# Varying an antibody Fv against Nostoc rubredoxin

The surface this antibody Fv covers on Nostoc sp. rubredoxin is mostly loop: a stretch near the N-terminus and a later segment that runs into a short helix. Acidic side chains sit there among prolines and other nonpolar residues. All structures and binding outcomes here come from prediction, and none has been measured.

Target: MSEQAVENTVLDRFECRSCGYVYEPEKGDNKHDIAPETPFAELPINWRCPVCTAKKAAFTNIGPAGTASGFRENLGYGLGVNKLTPAQKNILIFGALALGFLFFISLYGLQ

Starting Fv: VH: QITLKESGPTLVKPTQTLTLTCTFSGFSLDELGMRISWIRQPPGKALEWLALIRYDGLTRNNPSLKSRLTVTKDTSKNQVVLTMTNMDPVDTATYYCARTIGTKGFDYWGQGTLVTVSS VL: DIQMTQSPSSLSTSVGDRVTITCRASQGINKFLAWYQQKPGKAPKLLIYEAKNLQSGVASRFSGSGSGTDFTFTISSLQPEDVATYFCQQNYKTPYTFGQGTKLEIK

A model of the two together, with the target as the first chain:
């Protein structure tokens, strides 16, 4: 069948069967110097999952964005603590310290 | 030998549709990673990337011109066709087709064709 | 869109001199930058791809370096045939964008 017109502007995502990481071609894979808009088929033969190091063959086509995954979304990859604003980091840090401090006071204060 | 050549009208009137054909030889657009792009250069100005078509038929258009551009291919004829609607004098430029493999840059270009948009 | 800013916009120097042209991207583009040479009335010629790789058939006096946002193009010893306009281009993501060019002349 000949493709004579603009038919496909959306790239298929691929999911790692081992860990559920989703390769999103629109984002690429900066860990392995893979540019955005790189289709899965163009990834090097020796490319590995950036999360669990599974082989390229362990990935399954799950279609374009908006199609449900068999695993949880790959939120940890590309959503690091470093993306939080300074205020958000301070709240997390001081909140954790405050809870820890209150916990220790309650343990030792009841002695 | 790898070659690309642009063909089509050199003069169009405002509001008309421009159709340019890129005829290439020495390679196949079906090869994994192969892309052909259209790029234009107004006289004395910077190059502007317009659109691409990939080996598997996927296309991407410059968003600033998205609704005006259509790129198609005919791999049996080694041709890629650009259609650009509603031409305006500001679209006067030399139009190039160029190929790339993956992210390695545009290694082969056509000679370019000057398209003048004027009443 | 990713803007590419070149410096300088023009340069006049002598045969044998070292030439340096810089290119800055408005956001990180990893290594996905190419350098081109364009002579009047001709199509651009690819010199450097992926920031530092010399294209086949290109003289070894041309080189590139950089990553992220800041990139440098160098001609180690300028030759008379190197009179041209030079541009960078990002091919990290669409729309691909070009620098405005640096016109290189010989004194």
């Amino acid at each position: 069948m000949s493709e004579q017109a603009v038919e496909n502007t959306v790239l298929d995502r691929f999911e790692c069967r081992s860990c559920g990481y989703v390769y999103e071609p629109e984002k690429g894979d900066n860990k392995h110097d893979i540019a955005p808009e790189t289709p899965f088929a163009e990834l090097p033969i020796n490319w590995r999952c950036p999360v669990c190091t599974a082989k390229k063959a362990a990935f399954t086509n799950i279609g374009p964005a908006g199609t449900a995954s068999g695993f949880r979304e790959n939120l940890g990859y590309g959503l690091g603590v470093n993306k939080l604003t300074p205020a958000q980091k301070n709240i997390l840090i001081f909140g954790a310290l405050a809870l820890g401090f209150l916990f220790f006071i309650s343990l030792y204060g009841l002695q | 030998q790898i070659t690309l050549k642009e063909s089509g009208p050199t003069l169009v009137k405002p509001t008309q549709t421009l159709t340019l054909t890129c005829t290439f030889s020495g390679f196949s657009l079906d090869e994994l990673g192969m892309r052909i792009s259209w790029i234009r250069q107004p006289p004395g100005k910077a190059l502007e990337w317009l659109a691409l078509i990939r080996y598997d038929g996927l296309t991407r258009n410059n968003p600033s011109l998205k609704s005006r551009l259509t790129v198609t291919k005919d791999t049996s004829k080694n041709q890629v066709v650009l259609t650009m609607t509603n031409m305006d004098p500001v679209d006067t430029a030399t139009y190039y087709c160029a190929r790339t493999i993956g992210t390695k840059g545009f290694d082969y270009w056509g000679q370019g064709t000057l398209v003048t948009v004027s009443s | 869109d990713i803007q590419m800013t070149q410096s300088p916009s023009s340069l006049s120097t002598s045969v044998g001199d070292r030439v340096t042209i810089t290119c800055r991207a408005s956001q990180g583009i990893n290594k996905f930058l190419a350098w081109y040479q364009q002579k009047p009335g001709k199509a651009p010629k690819l010199l450097i791809y992926e920031a530092k790789n010399l294209q086949s058939g290109v003289a070894s006096r041309f080189s590139g370096s950089g990553s992220g946002t800041d990139f440098t193009f160098t001609i180690s010893s300028l030759q008379p045939e190197d009179v041209a306009t030079y541009f960078c281009q990002q091919n990290y993501k669409t729309p691909y964008t070009f620098g405005q060019g640096t016109k290189l002349e010989i004194k």

Binder residues carry HC or LC, for heavy or light chain, and unprefixed residues are the target's. Numbering is sequential along each chain. Each mutant is built on and compared with the reference, the best design so far, initially the starting Fv.

## 1. HC R54→Y + LC K93→P

HC R54, in CDR-H2, rests on P39, and LC K93, in CDR-L3, on P36. Once these changes are introduced, predicted binding becomes neither tighter nor weaker, so the reference stays.

The tyrosine covers V10, L11 and P39 and hydrogen-bonds to E37, while the proline only grazes P36. The pose shifts and HC Y55 leaves E42, so gains and losses may cancel.

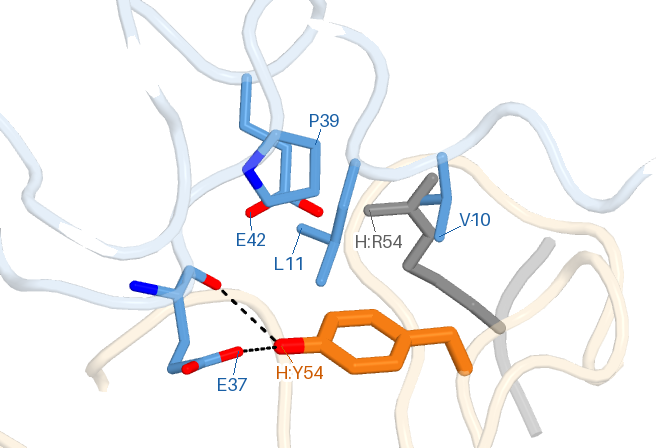
HC R54→Y, with the old side chain gray, the new one orange, and target V10, L11, E37, P39 and E42 blue. Dashes in these pictures mark polar contacts in a single prediction; the text counts only contacts that most of the models share.

## 2. HC D56→N + LC K93→P

HC D56, in CDR-H2, has no stable target partner; LC K93 lies against P36. Set against the reference, this mutant is predicted to bind far worse and is dropped.

The Fv cannot be placed reliably, so there are no contacts to explain the loss or assign it to either change.

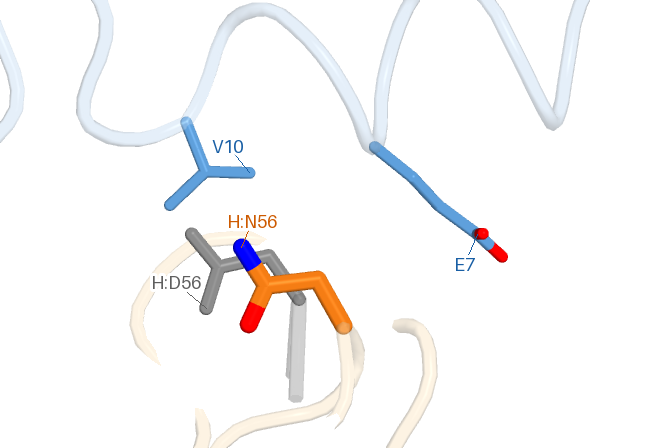
HC D56→N near E7 and V10, with the old binder laid onto the new pose.

## 3. HC G102→R

HC G102, in CDR-H3, just brushes E42. What this change does is boost predicted binding, and the mutant becomes the reference.

The arginine also only brushes E42, so direct contacts do not explain the gain. A positive charge near an acidic surface may help at longer range.

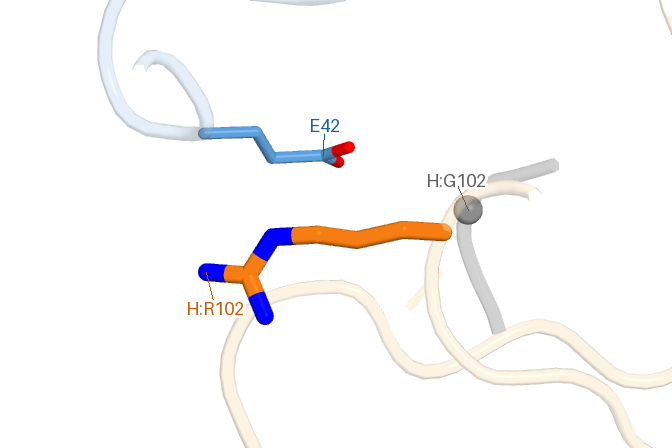
HC G102→R beside E42.

## 4. HC R35→K + HC L58→Y

HC R35, in CDR-H1, forms a salt bridge with E42, and HC L58, in CDR-H2, lies against N8 and L11. With both changes installed, the binder proves about equivalent in prediction, and neither is kept.

The shorter lysine loses the bridge, while the tyrosine settles on T9 and L11. New hydrogen bonds from CDR-H2 to E7 and N8 may compensate.

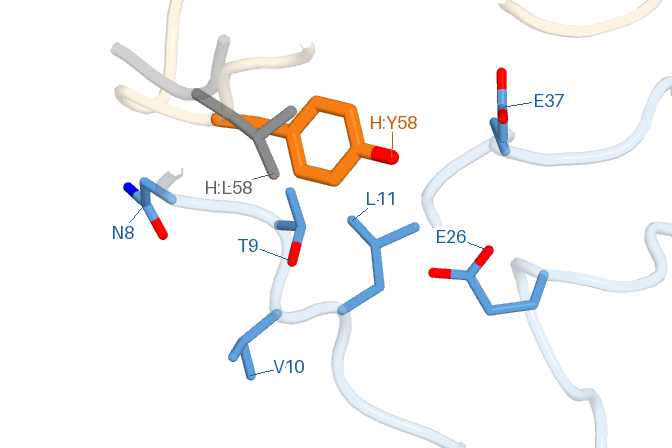
HC L58→Y among N8, T9, V10, L11, E26 and E37.

## 5. HC R102→G + LC N30→L

HC R102 grazes E42, while LC N30, in CDR-L1, hydrogen-bonds to the target's N30 and D33. Against the target, this pair makes for a worse predicted binder, and the reference stands.

The leucine touches the same residues but cannot hydrogen-bond through its side chain. Undoing the helpful arginine probably contributes to the loss; the leucine's share is not isolated.

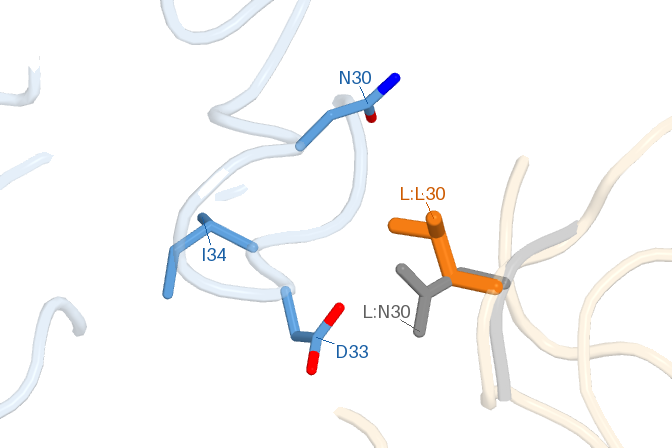
LC N30→L beside target N30, D33 and I34.

## 6. HC R54→Y + LC K93→P

The changes of mutant 1 return, now alongside HC R102, again replacing residues that rest on P39 and P36. Once they are introduced, the binder is predicted to become weaker, and they are set aside.

The tyrosine reaches V10, L11, P39 and the E37 backbone, and the proline sits on P36. But the pose shifts, HC L32 leaves A41 and E42, and HC Y55 loses its hydrogen bond to E42. That looser hold on the helix may be the cost.

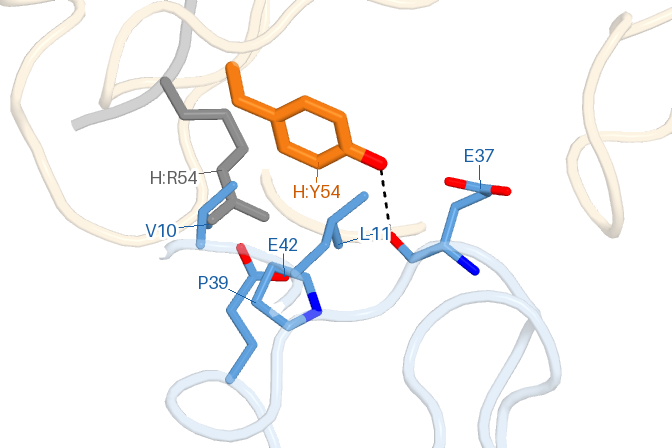
HC R54→Y with V10, L11, E37, P39 and E42.

## 7. HC T100→S

HC T100, in CDR-H3, makes no lasting contact with the target. Compared with the reference, the mutant's computed binding is about equivalent, so threonine stays.

Serine does not engage the target either. Contacts elsewhere rearrange, but removing a methyl group here seems to matter little.

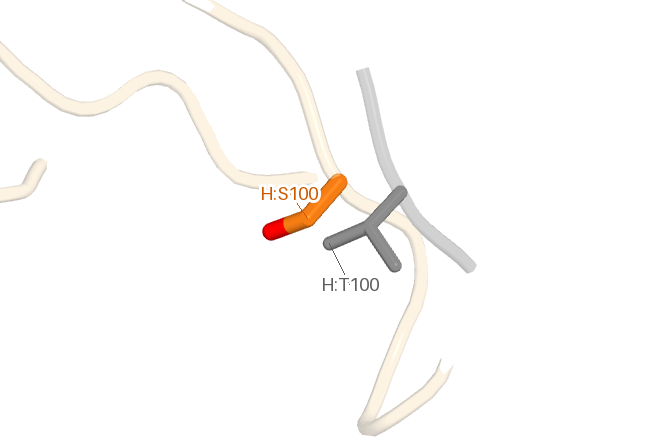
HC T100→S, with no target residue close enough to draw.

## 8. LC N30→F

LC N30 lies against D33 and hydrogen-bonds to it and to target N30. What phenylalanine does is sharply reduce predicted binding, and it is discarded.

No dependable pose emerges. A bulky ring may fit poorly at this polar edge, though there are no contacts to confirm that.

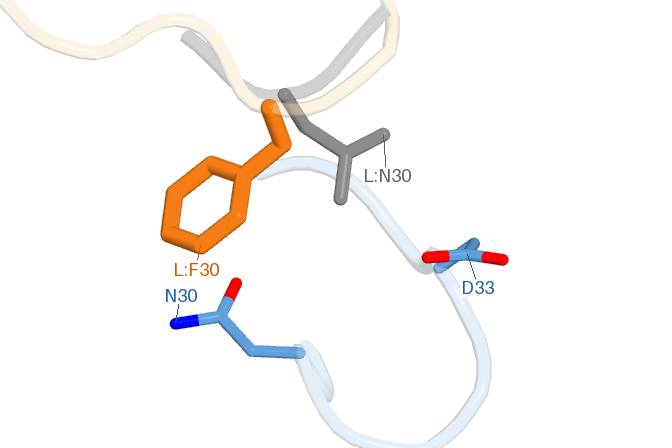
LC N30→F with target N30 and D33.

## 9. HC T100→S + LC N30→G

HC T100 has no regular partner, whereas LC N30 bonds to target N30 and D33. With these changes installed, the binder is expected to prove inferior, and the reference holds.

Neither new residue engages the target, and LC F32 loses I34. Since the serine alone is neutral on this reference, the likelier cause is glycine, which leaves no side chain to meet D33.

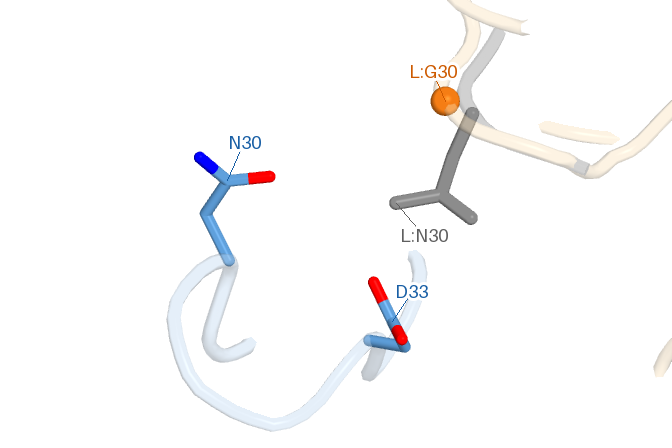
LC N30→G opposite target N30 and D33.

## 10. HC G33→H + HC Y55→M

HC G33, in CDR-H1, skims E42, while HC Y55, in CDR-H2, presses on that glutamate and hydrogen-bonds to it. The pair makes for a far worse predicted binder and is not kept.

Histidine still only skims E42, and methionine holds nothing steadily. The pose moves, taking HC L32 off the helix. Losing the tyrosine's ring and hydroxyl is a plausible cause, although the histidine's bulk could contribute.

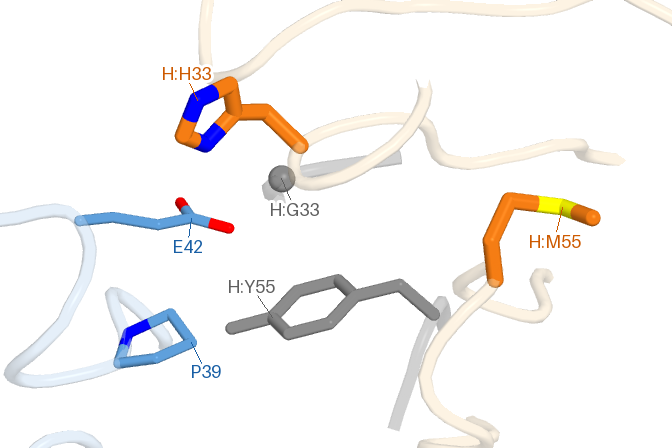
HC G33→H + HC Y55→M near P39 and E42.

## 11. LC N30→L + LC K93→P

LC N30 bonds to target N30 and D33, and LC K93 leans on P36. Once both are replaced, modelled binding becomes weaker, leaving the reference in place.

The leucine touches only target N30, and the proline trades P36 for a glancing touch on E37. In the shifted pose HC L58 loses N8 and L11, suggesting that light-chain changes can unsettle the heavy chain's hold.

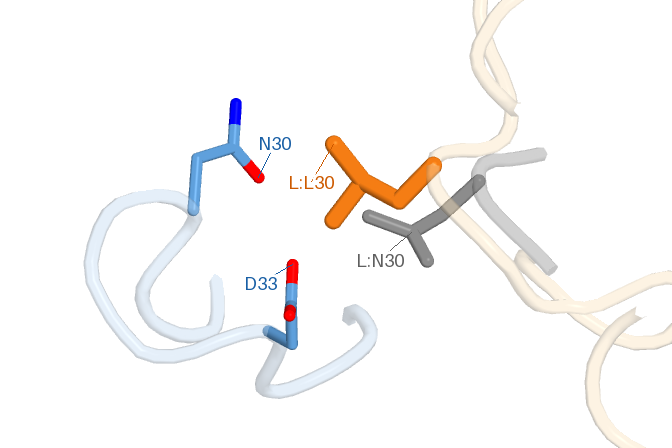
LC N30→L near target N30 and D33.

## 12. HC R35→K + LC Y92→I

HC R35 pairs with E42, and LC Y92, in CDR-L3, covers A35 and P36. Weighed against the reference, this mutant's predicted binding is far worse, and it is dropped.

Its placement is too uncertain to read contacts from. The lysine is tolerated in mutant 4, so suspicion falls on losing the aromatic ring over P36, though that change is not tested alone.

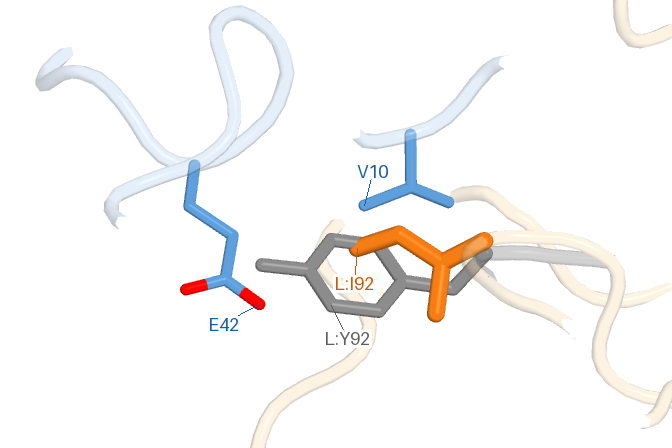
LC Y92→I with V10 and E42, the old binder laid onto the new pose.

## 13. HC L58→F + LC N30→L

HC L58 touches N8 and L11, and LC N30 hydrogen-bonds to target N30 and D33. What the pair does is boost computed binding, and both changes enter the reference.

The phenylalanine lies on T9 and L11, and the leucine against target N30 and D33. Because LC L30 also appears in two weaker mutants, the ring's broader nonpolar face is a tempting explanation, but the gain belongs to the pair.

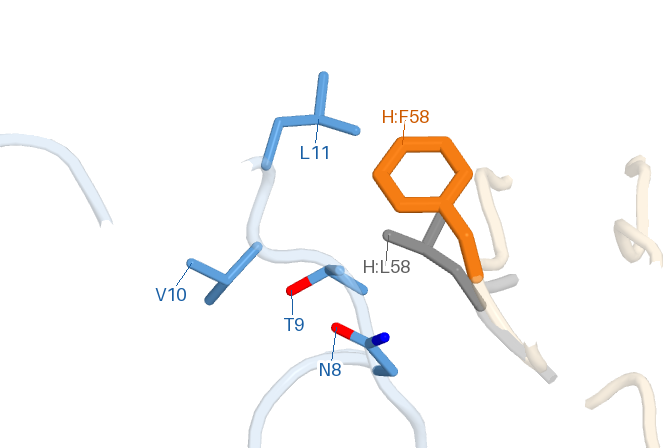
HC L58→F against N8, T9, V10 and L11.

## 14. HC N61→H + LC T94→H

HC N61, in CDR-H2, has no settled contact; LC T94, in CDR-L3, hydrogen-bonds to E37 through both backbone and side chain. With the histidines installed, the binder proves slightly inferior in prediction, and neither is kept.

HC H61 reaches A5 and E7. LC H94 still bonds to E37, but no longer through its backbone, and HC R60 loses its salt bridge to E26. Those losses may just outweigh the gains.

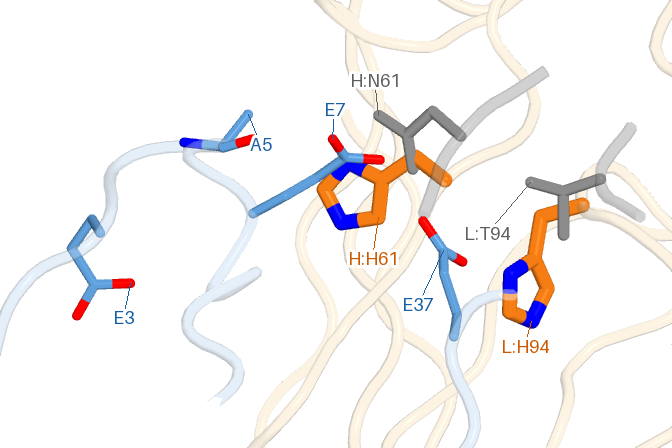
HC N61→H + LC T94→H with E3, A5, E7 and E37.

## 15. HC R35→H + HC F58→Y

HC R35 bridges to E42, and HC F58 rests on T9 and L11. Against the target, these changes make for a worse modelled binder, so the reference stays.

The tyrosine keeps the phenylalanine's partners, while histidine, shorter and mostly neutral, loses E42. The bridge may matter, but mutant 4 loses it at no net cost, so the added hydroxyl may share the blame.

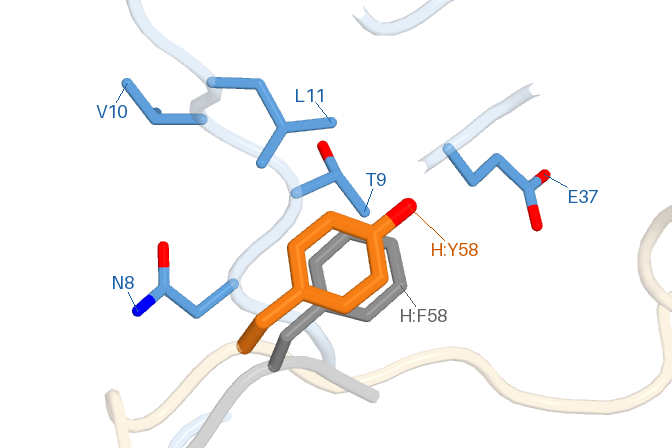
HC F58→Y beside N8, T9, V10, L11 and E37.

## 16. HC G33→R + HC R102→N

HC G33 and HC R102 both make only slight contact with E42. Once the changes are introduced, expected binding is neither tighter nor weaker, and the reference is unchanged.

The new arginine lies along E42 and bonds to its backbone, the asparagine stays marginal, and HC L32 loses A41. In effect a positive charge moves between loops near the same glutamate, which may explain the tie.

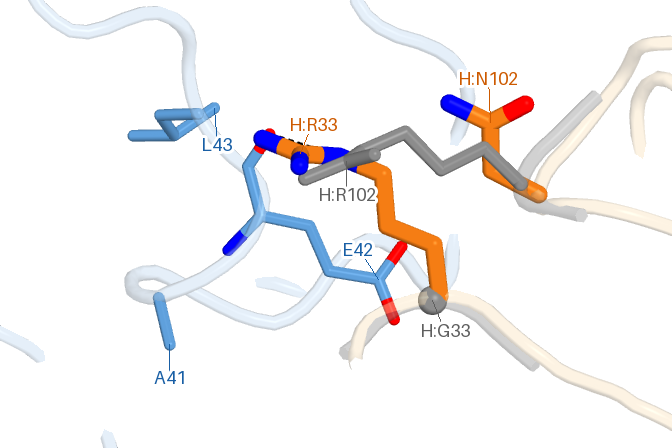
HC G33→R + HC R102→N around A41, E42 and L43.

## 17. LC L30→H

LC L30 sits against target N30 and D33. Next to the reference, the histidine mutant is predicted to bind worse, and leucine stays.

Histidine keeps target N30 but loses D33, and the pose shifts, pulling HC F58 off T9 and L11. Together with mutant 8, this suggests that rings suit the position poorly.

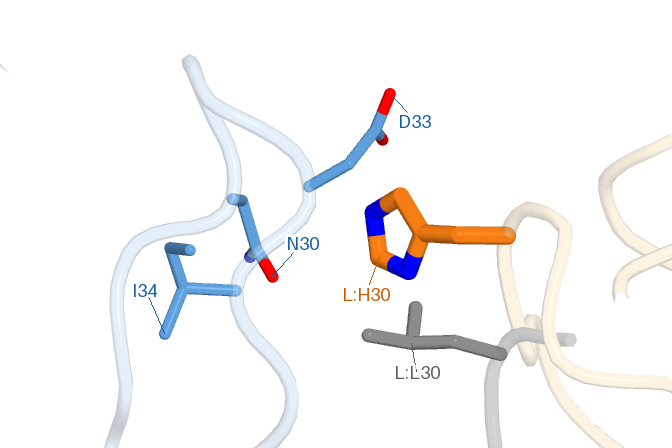
LC L30→H with target N30, D33 and I34.

## 18. HC R54→Y + HC T100→S

HC R54 rests on P39, and HC T100 has no consistent target contact. With both changes installed, the binder is predicted to prove slightly superior, and it becomes the reference.

The tyrosine spans V10 and P39 and bonds to the E37 backbone; the serine remains unengaged. As the pose shifts, HC D56 bonds to the backbone of T9 and V10, while HC Y55 loses its hydrogen bond to E42. Linking the two target loops may supply the small gain, though the tyrosine is never tested alone.

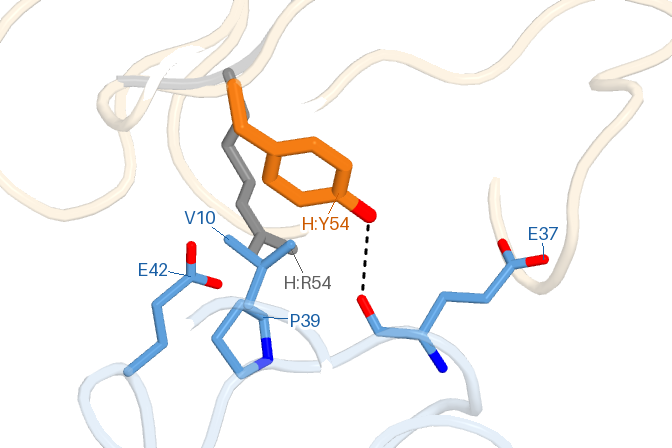
HC R54→Y with V10, E37, P39 and E42, the old binder laid onto the new pose.

## 19. HC F58→L + HC R102→N

In the current pose, HC F58 covers N8, V10 and L11, and HC R102 lies on E42 and bonds to its backbone. What these changes do, basically, is leave predicted binding as it was, so neither is kept.

Leucine retains the ring's partners, while asparagine hardly reaches E42. HC Y55 regains its hydrogen bond to E42, perhaps making up the difference.

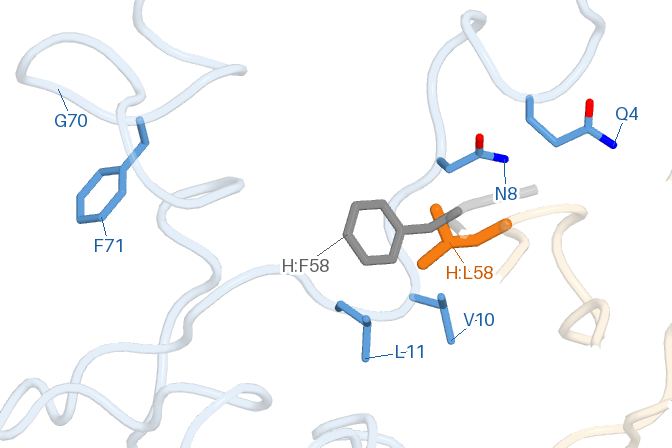
HC F58→L with Q4, N8, V10, L11, G70 and F71.

## The best design and what this target wants

Mutant 18 is the overall best, carrying HC R54→Y + HC L58→F + HC T100→S + HC G102→R + LC N30→L. It is predicted to bind far better than the starting Fv, with moderate confidence in the modelled interface.

Final Fv: VH: QITLKESGPTLVKPTQTLTLTCTFSGFSLDELGMRISWIRQPPGKALEWLALIYYDGFTRNNPSLKSRLTVTKDTSKNQVVLTMTNMDPVDTATYYCARSIRTKGFDYWGQGTLVTVSS VL: DIQMTQSPSSLSTSVGDRVTITCRASQGILKFLAWYQQKPGKAPKLLIYEAKNLQSGVASRFSGSGSGTDFTFTISSLQPEDVATYFCQQNYKTPYTFGQGTKLEIK

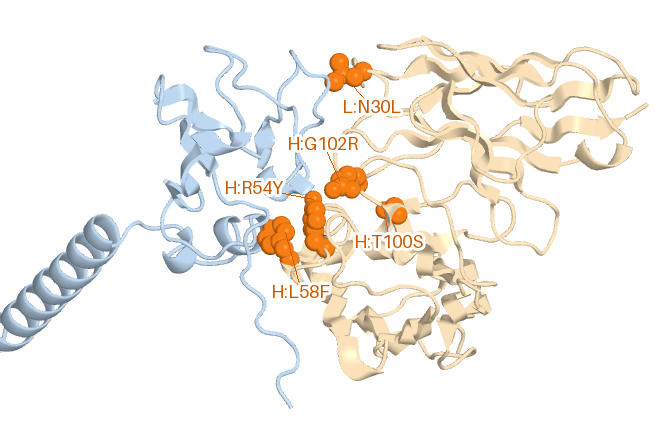
The final complex, with the target pale blue, the binder pale orange, and side chains that differ from the start as orange spheres.

The predictions favor positive charge and hydrogen-bond donors around the target's glutamates. E42 is met by HC R35, HC Y55 and HC R102, and E37 by HC R60 and LC T94. Arginine in place of glycine at HC 102 is the only gain isolated to one change, although asparagine is tolerated there in combinations.

Over the nonpolar patches, they favor aromatic or aliphatic side chains: HC Y54 across V10 and P39, phenylalanine or leucine at HC 58 against L11, HC L32 on A41, and LC F32 and LC Y92 along D33, A35 and P36. HC D56 adds hydrogen bonds to the N-terminal loop's backbone. LC 30 appears to want a medium-sized side chain, either asparagine or, alongside HC F58, leucine.

They argue against phenylalanine, histidine and probably glycine at LC 30, and against proline at LC 93, which never appears in an improved mutant. Replacing HC Y55 or LC Y92 accompanies large predicted losses, each in a paired change, so both tyrosines are best left in place.